# Nanobody substitutions against a YdhG-like protein

The starting design is a nanobody that sits against loops and strands of its target, a YdhG-like domain-containing protein from Cytophagales, using all three CDRs and part of its framework.

Target sequence: MKATPNQKSDHVTSLLADNLEKSLYIKAEEIRQWLLDTPGISEAVKYKIPFYDFHGPLIYFNPQKDHLIIGFTKGTRIEDPFGLLIGDQKQIRHFMLDDIVDFRETLPFYIDEAIRINKILKK

Starting nanobody: EVQLVESGGGLVQPGGSLRLSCVGSGRTDDIAFYGWYRQAPGQEPEFLARINDDGKIFYADSVKGRFTISRDLAKSTVYLQMDYLKPEDTAVYYCNAVLNSEYRFAWGQGTQVTVSS

Numbering is sequential along each chain, not by an antibody scheme. CDR1 and CDR2 meet the target loop spanning P81 to G87. CDR3 reaches from that loop across target H67, H94 and M96, while framework residues cover target D98, I100 and V101. All complexes here are computed models, and every binding outcome is a prediction drawn from them.

1. What do F58D and F105K do together? Binder F58 rests on target P81, F82 and G83, and binder F105 on target H67, M96, L97, D98 and V101. The candidate is predicted to bind far worse, and the start remains the working design. No reliable pose emerges, perhaps because charges are costly to bury where the rings sat.

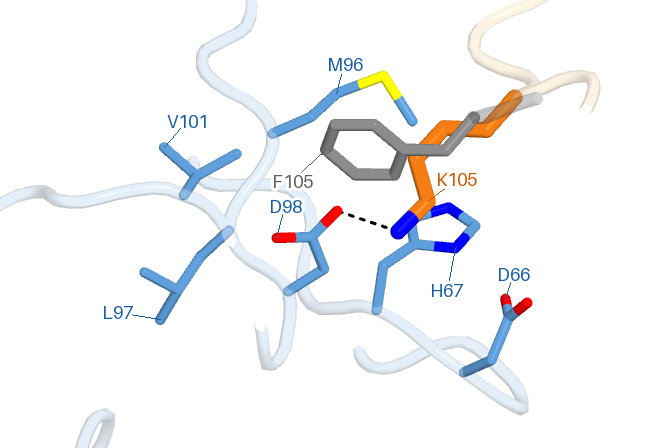
F105K near target H67, M96, D98 and V101, with the old side chain gray, the new one orange and target residues blue. In every panel, a dashed line is a polar contact in that particular model; the text follows the consensus of the predictions, so the two can differ.

2. How does Y103E fare? Binder Y103 touches target I86, G87, H94 and M96, and its backbone hydrogen-bonds to target H67. Predicted affinity is far lower, so tyrosine stays. The binder's placement becomes uncertain, suggesting that this design relies on the ring's packing.

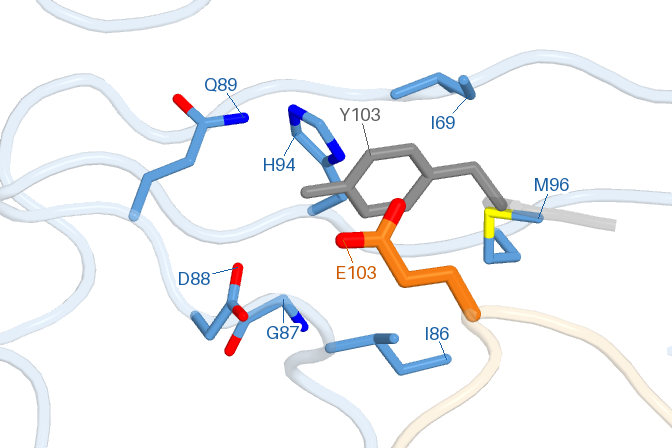
Y103E beside target I69, I86, H94 and M96.

3. What follows from K56R, at a CDR2 lysine with no steady target contact? This candidate is predicted to bind better and becomes the working design. R56 forms a salt bridge with target D80 and hydrogen-bonds to its backbone, while binder V98 gains contact with target M96. Arginine's longer reach and broader charged group probably help it engage D80.

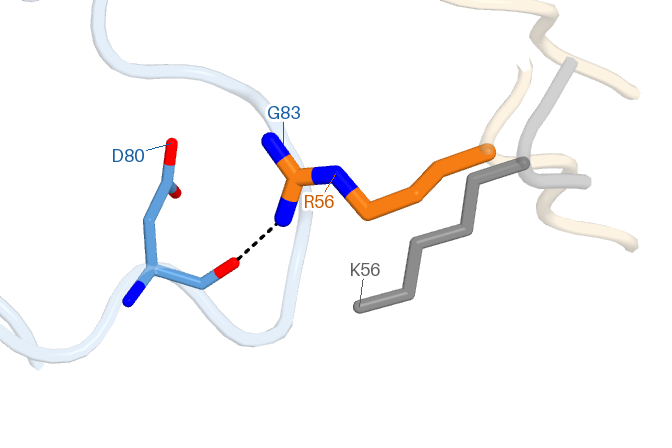
K56R with target D80 and G83.

4. What about R50K with F58W? Binder R50 hydrogen-bonds to the target's F82 backbone and lies against its L84; binder F58 covers target F82 and G83. Predicted affinity is much lower, and both are dropped. With no dependable pose, either lysine's different bonding geometry or tryptophan's bulk could be responsible.

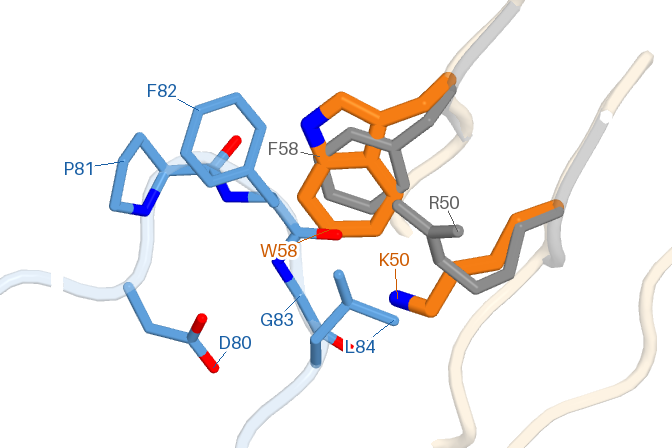
R50K and F58W laid onto the earlier design's pose, by target D80 through L84.

5. How does F105M affect binding? It replaces the ring lying against target H67, M96, L97, D98 and V101. The candidate is predicted to bind far worse and is set aside. It has no clear placement, which suggests that a flexible hydrophobic chain is a poor stand-in for a flat ring here.

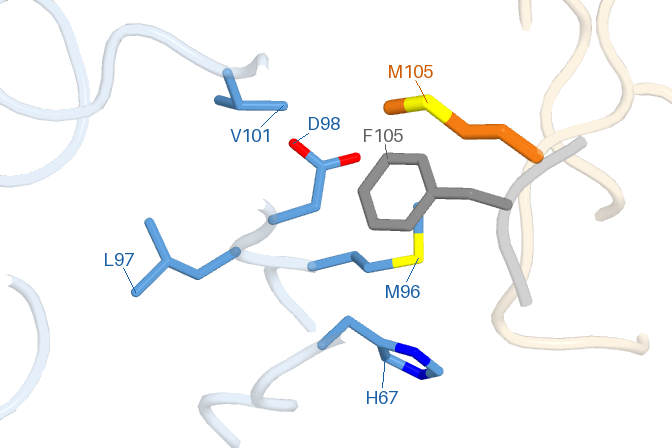
F105M among target H67, M96, L97, D98 and V101.

6. What happens with N52Q, which lengthens a CDR2 side chain hydrogen-bonded to the target's G83 backbone? Predicted affinity is lower, so asparagine stays. Q52 keeps that bond and binder F58 gains contact with target P81, so the contacts do not explain the loss.

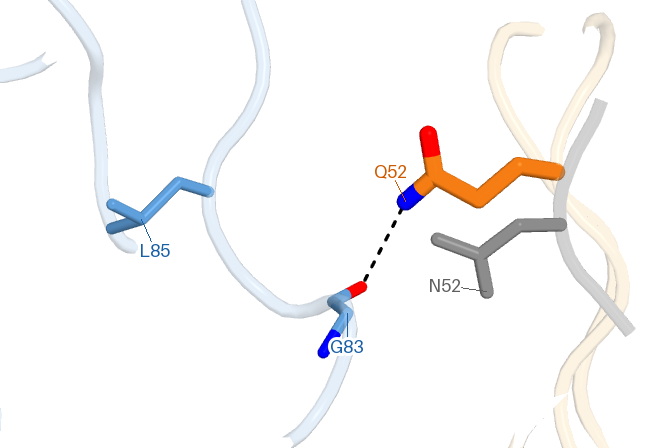
N52Q beside target G83 and L85.

7. What comes of pairing F58V with R104W? Binder F58 lies on target F82 and G83, while binder R104 only grazes target H67 and M96. The pair is predicted to bind far worse and is discarded. The model cannot place it reliably. Valine may cover too little of the loop, or tryptophan may disturb CDR3.

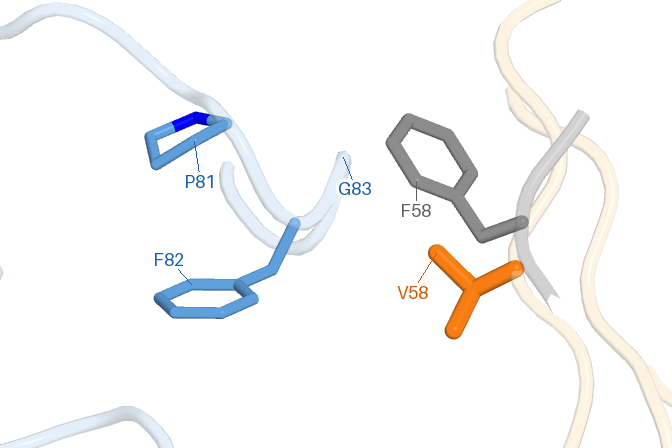
F58V with target P81, F82 and G83.

8. How do F58I and Y103F fare together? Binder F58 meets target F82 and G83; binder Y103 now touches target I69, I86, H94 and M96, and keeps its backbone bond to H67. Predicted affinity is far lower, and neither is kept. No trustworthy pose shows whether losing the ring at 58 or the hydroxyl at 103 matters more.

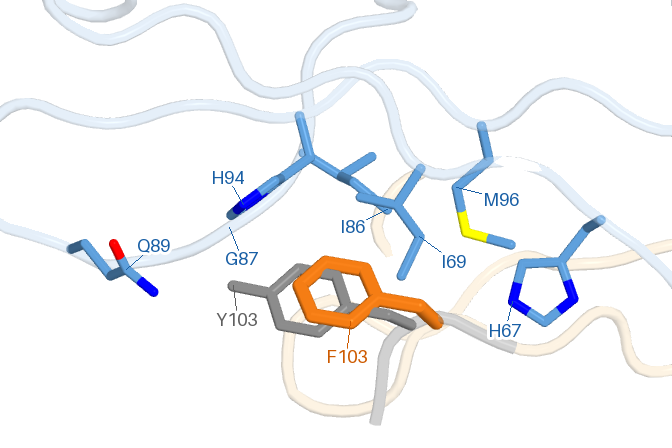
Y103F near target H67, I69, I86, H94 and M96.

9. What does R104F do, replacing the CDR3 arginine that brushes target H67 and M96? The candidate is predicted to bind worse, so arginine stays. F104 only skims target M96, though binder F58 picks up target P81. The substitution probably leaves a hydrophobic ring exposed with little packing in return.

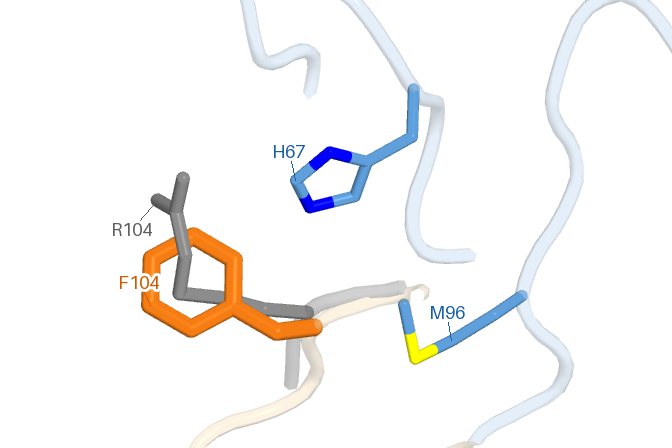
R104F beside target H67 and M96.

10. What is the effect of N52K with L99S? Binder N52 bonds to the target's G83 backbone, and binder L99 lightly touches target I86. Predicted affinity is higher, and both enter the working design. K52 forms a salt bridge with target D80, lies against G83 and hydrogen-bonds to the L85 backbone, while S99 still only grazes I86. Binder R50 and F58 gain contact with target G83 and P81, respectively. Lysine's charge and reach are the likelier cause, though neither substitution is tested alone.

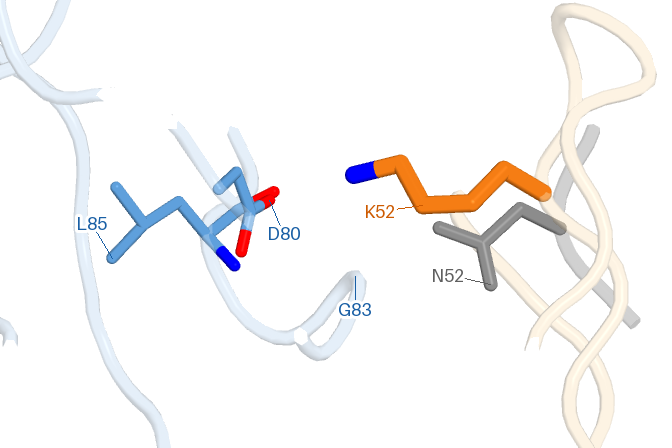
N52K with target D80, G83 and L85.

11. What happens when F33Y accompanies Y103E? Binder F33, in CDR1, rests on target L84 and I86. Binder Y103 touches target I69, I86 and H94, and hydrogen-bonds to H67 and H94. The candidate is predicted to bind better and becomes the working design. Y33 keeps the same packing, E103 has no steady contact, and binder W107 gains packing against target D98. Binder E102 now bonds to target H67 and H94 and touches I69. CDR3 seems to have shifted, which may explain the contrast with candidate 2, but whether F33Y or the earlier substitutions allow this is unresolved.

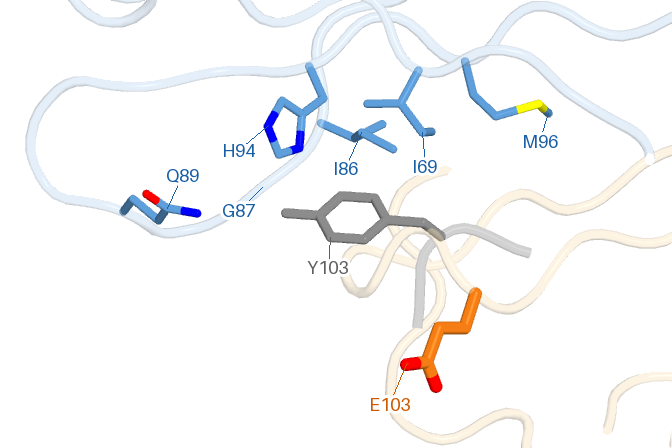
Y103E near target I69, I86, H94 and M96.

12. How about Y33D with F105P? Binder Y33 covers target L84 and I86, and binder F105 now meets target D66, H67, M96 and D98. Predicted affinity is far lower, so both rings stay. The binder adopts a different pose, with its D33 near the like-charged target E113 and its P105 making no steady contact. Lost packing at either site, or proline's backbone constraint, could be responsible.

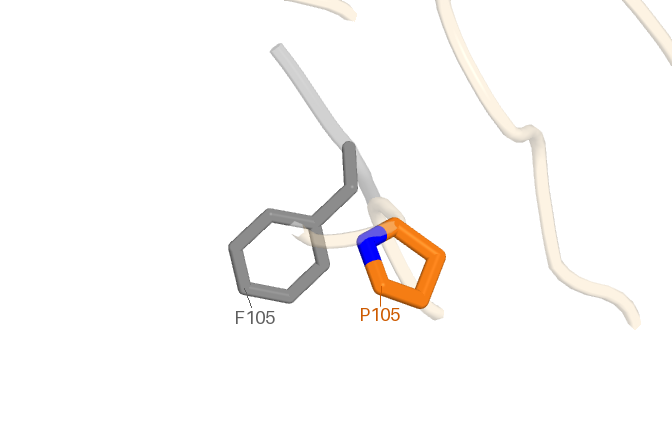
F105P with the old binder laid onto the new pose and no target residue close enough to draw.

13. What does F105M do in this working design, where the ring touches target D66, H67, M96 and D98? It is predicted to bind worse and is not kept. M105 contacts target M96, D98 and V101 but not D66 or H67, and binder W107 loses its packing against target D98. The penalty is smaller than in candidate 5, yet again points to the ring's shape.

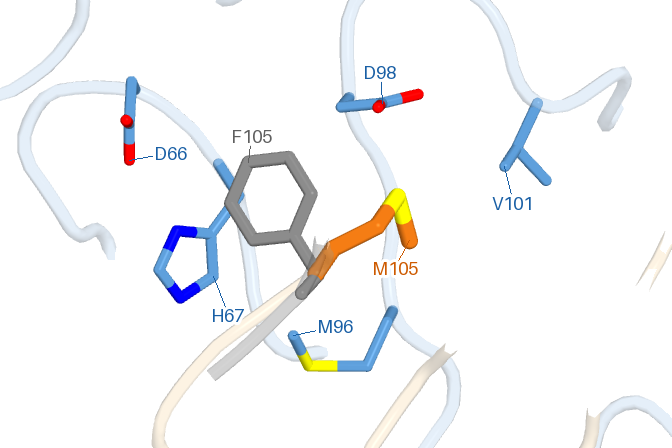
F105M among target D66, H67, M96, D98 and V101.

14. What follows from I57L, at a CDR2 residue with no steady target contact? Predicted affinity is about the same, and the working design keeps isoleucine. Leucine makes no steady contact either, so the exchange probably leaves the interface undisturbed.

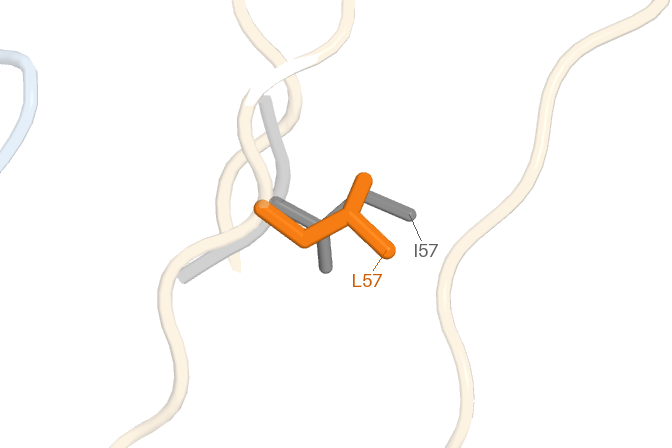
I57L, with no target residue close enough to draw.

15. How do R56S and S99Y fare? Binder R56 by now only brushes target D80, as binder S99 does target I86. The candidate is predicted to bind worse and is dropped. S56 has no steady contact, and Y99 adds no real packing. Binder D30 comes near the like-charged target D88, and binder W107 loses packing against target D98. Less favorable charge pairing may contribute, but the substitutions cannot be judged separately.

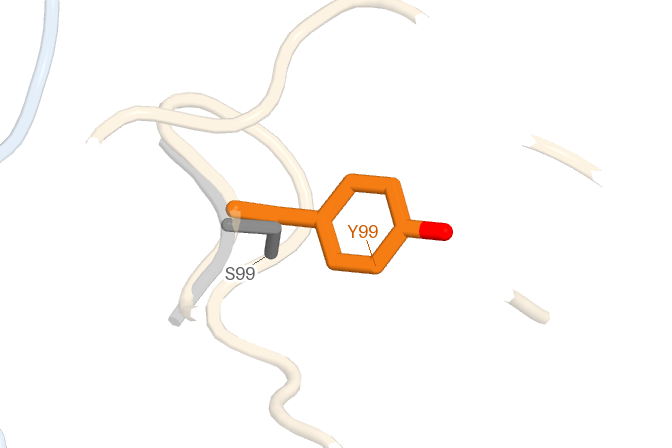
S99Y, with no target residue within drawing distance.

16. What does R50S do? Binder R50 bonds to the target's F82 backbone and lies along its G83 and L84. Predicted affinity is far lower, so arginine stays. S50 keeps the bond, binder F47 gains contact with target F82 and L84, and binder E44 forms a salt bridge with target R104. However, binder K52 loses its salt bridge to target D80, V98 its packing against target I86, and N100 its bond to target G87. Arginine's long side chain probably helps seat the whole target loop.

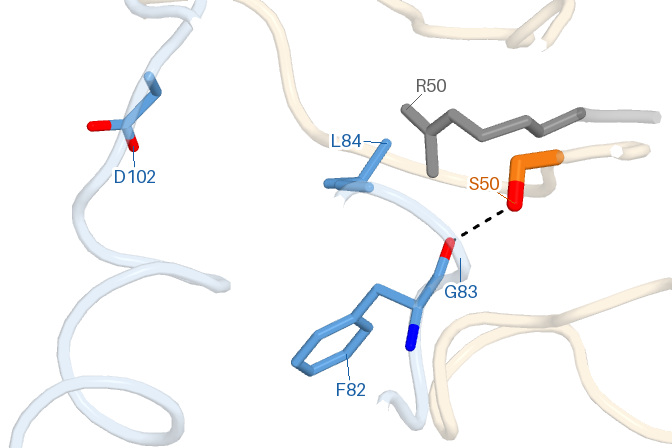
R50S near target F82, G83, L84 and D102.

17. What results from Y33D with F58W? Binder Y33 rests on target L84 and I86, and binder F58 on target P81, F82 and G83. The pair is predicted to bind far worse and is rejected. No convincing pose is found. Aspartate probably suits that hydrophobic patch poorly and tryptophan may crowd the loop, though neither is tested alone.

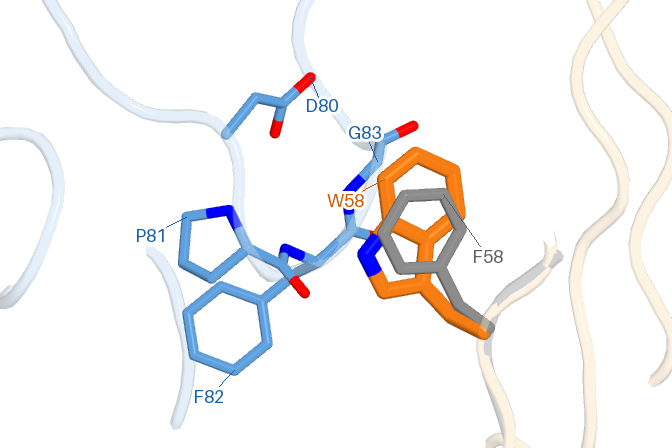
F58W laid onto the earlier design's pose, by target D80 through G83.

The best design overall is candidate 11, carrying F33Y, N52K, K56R, L99S and Y103E. It is predicted to bind far better than the start, and its interface is modeled with confidence.

Final nanobody: EVQLVESGGGLVQPGGSLRLSCVGSGRTDDIAYYGWYRQAPGQEPEFLARIKDDGRIFYADSVKGRFTISRDLAKSTVYLQMDYLKPEDTAVYYCNAVSNSEERFAWGQGTQVTVSS

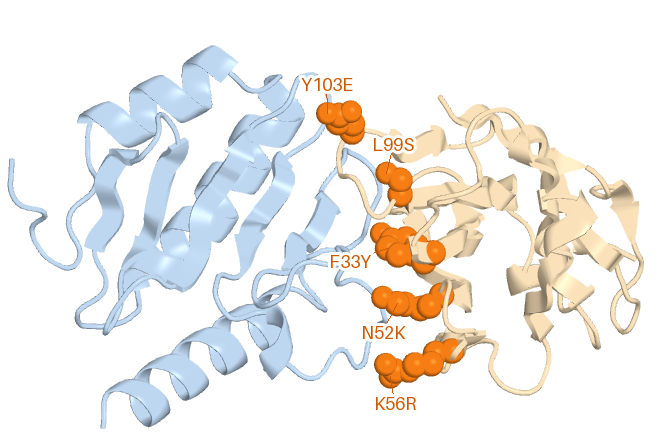
The whole final complex, with the target pale blue, the binder pale orange and side chains that differ from the start as orange spheres.

Along the target's D80 to G87 loop, the predictions favor long, positive binder side chains that can also bond to backbone: arginine at 50 and, probably, lysine at 52. Arginine at binder position 56 helps when introduced, though its contact later fades. Around these, the favored designs keep aromatic rings at binder position 33, over target L84 and I86, and at 58, over target P81 to G83, although both positions are only varied in pairs. Binder V98 and N100 hold the loop's far end.

Near target H67, M96 and D98, the predictions favor phenylalanine at binder position 105, with framework Y37, P45 and W107 covering the adjoining surface. CDR3 also supplies a backbone bond to target H67 and packing against H94, through binder Y103 at first and E102 in the final design.

The predictions argue against shortening binder R50, replacing F105 even with methionine, or placing glutamine at 52 or a ring at 104. Every pair that replaces F58 or puts aspartate at 33 also fares poorly. Binder position 103 depends on context, and its ring appears dispensable only when a neighbor takes over its role.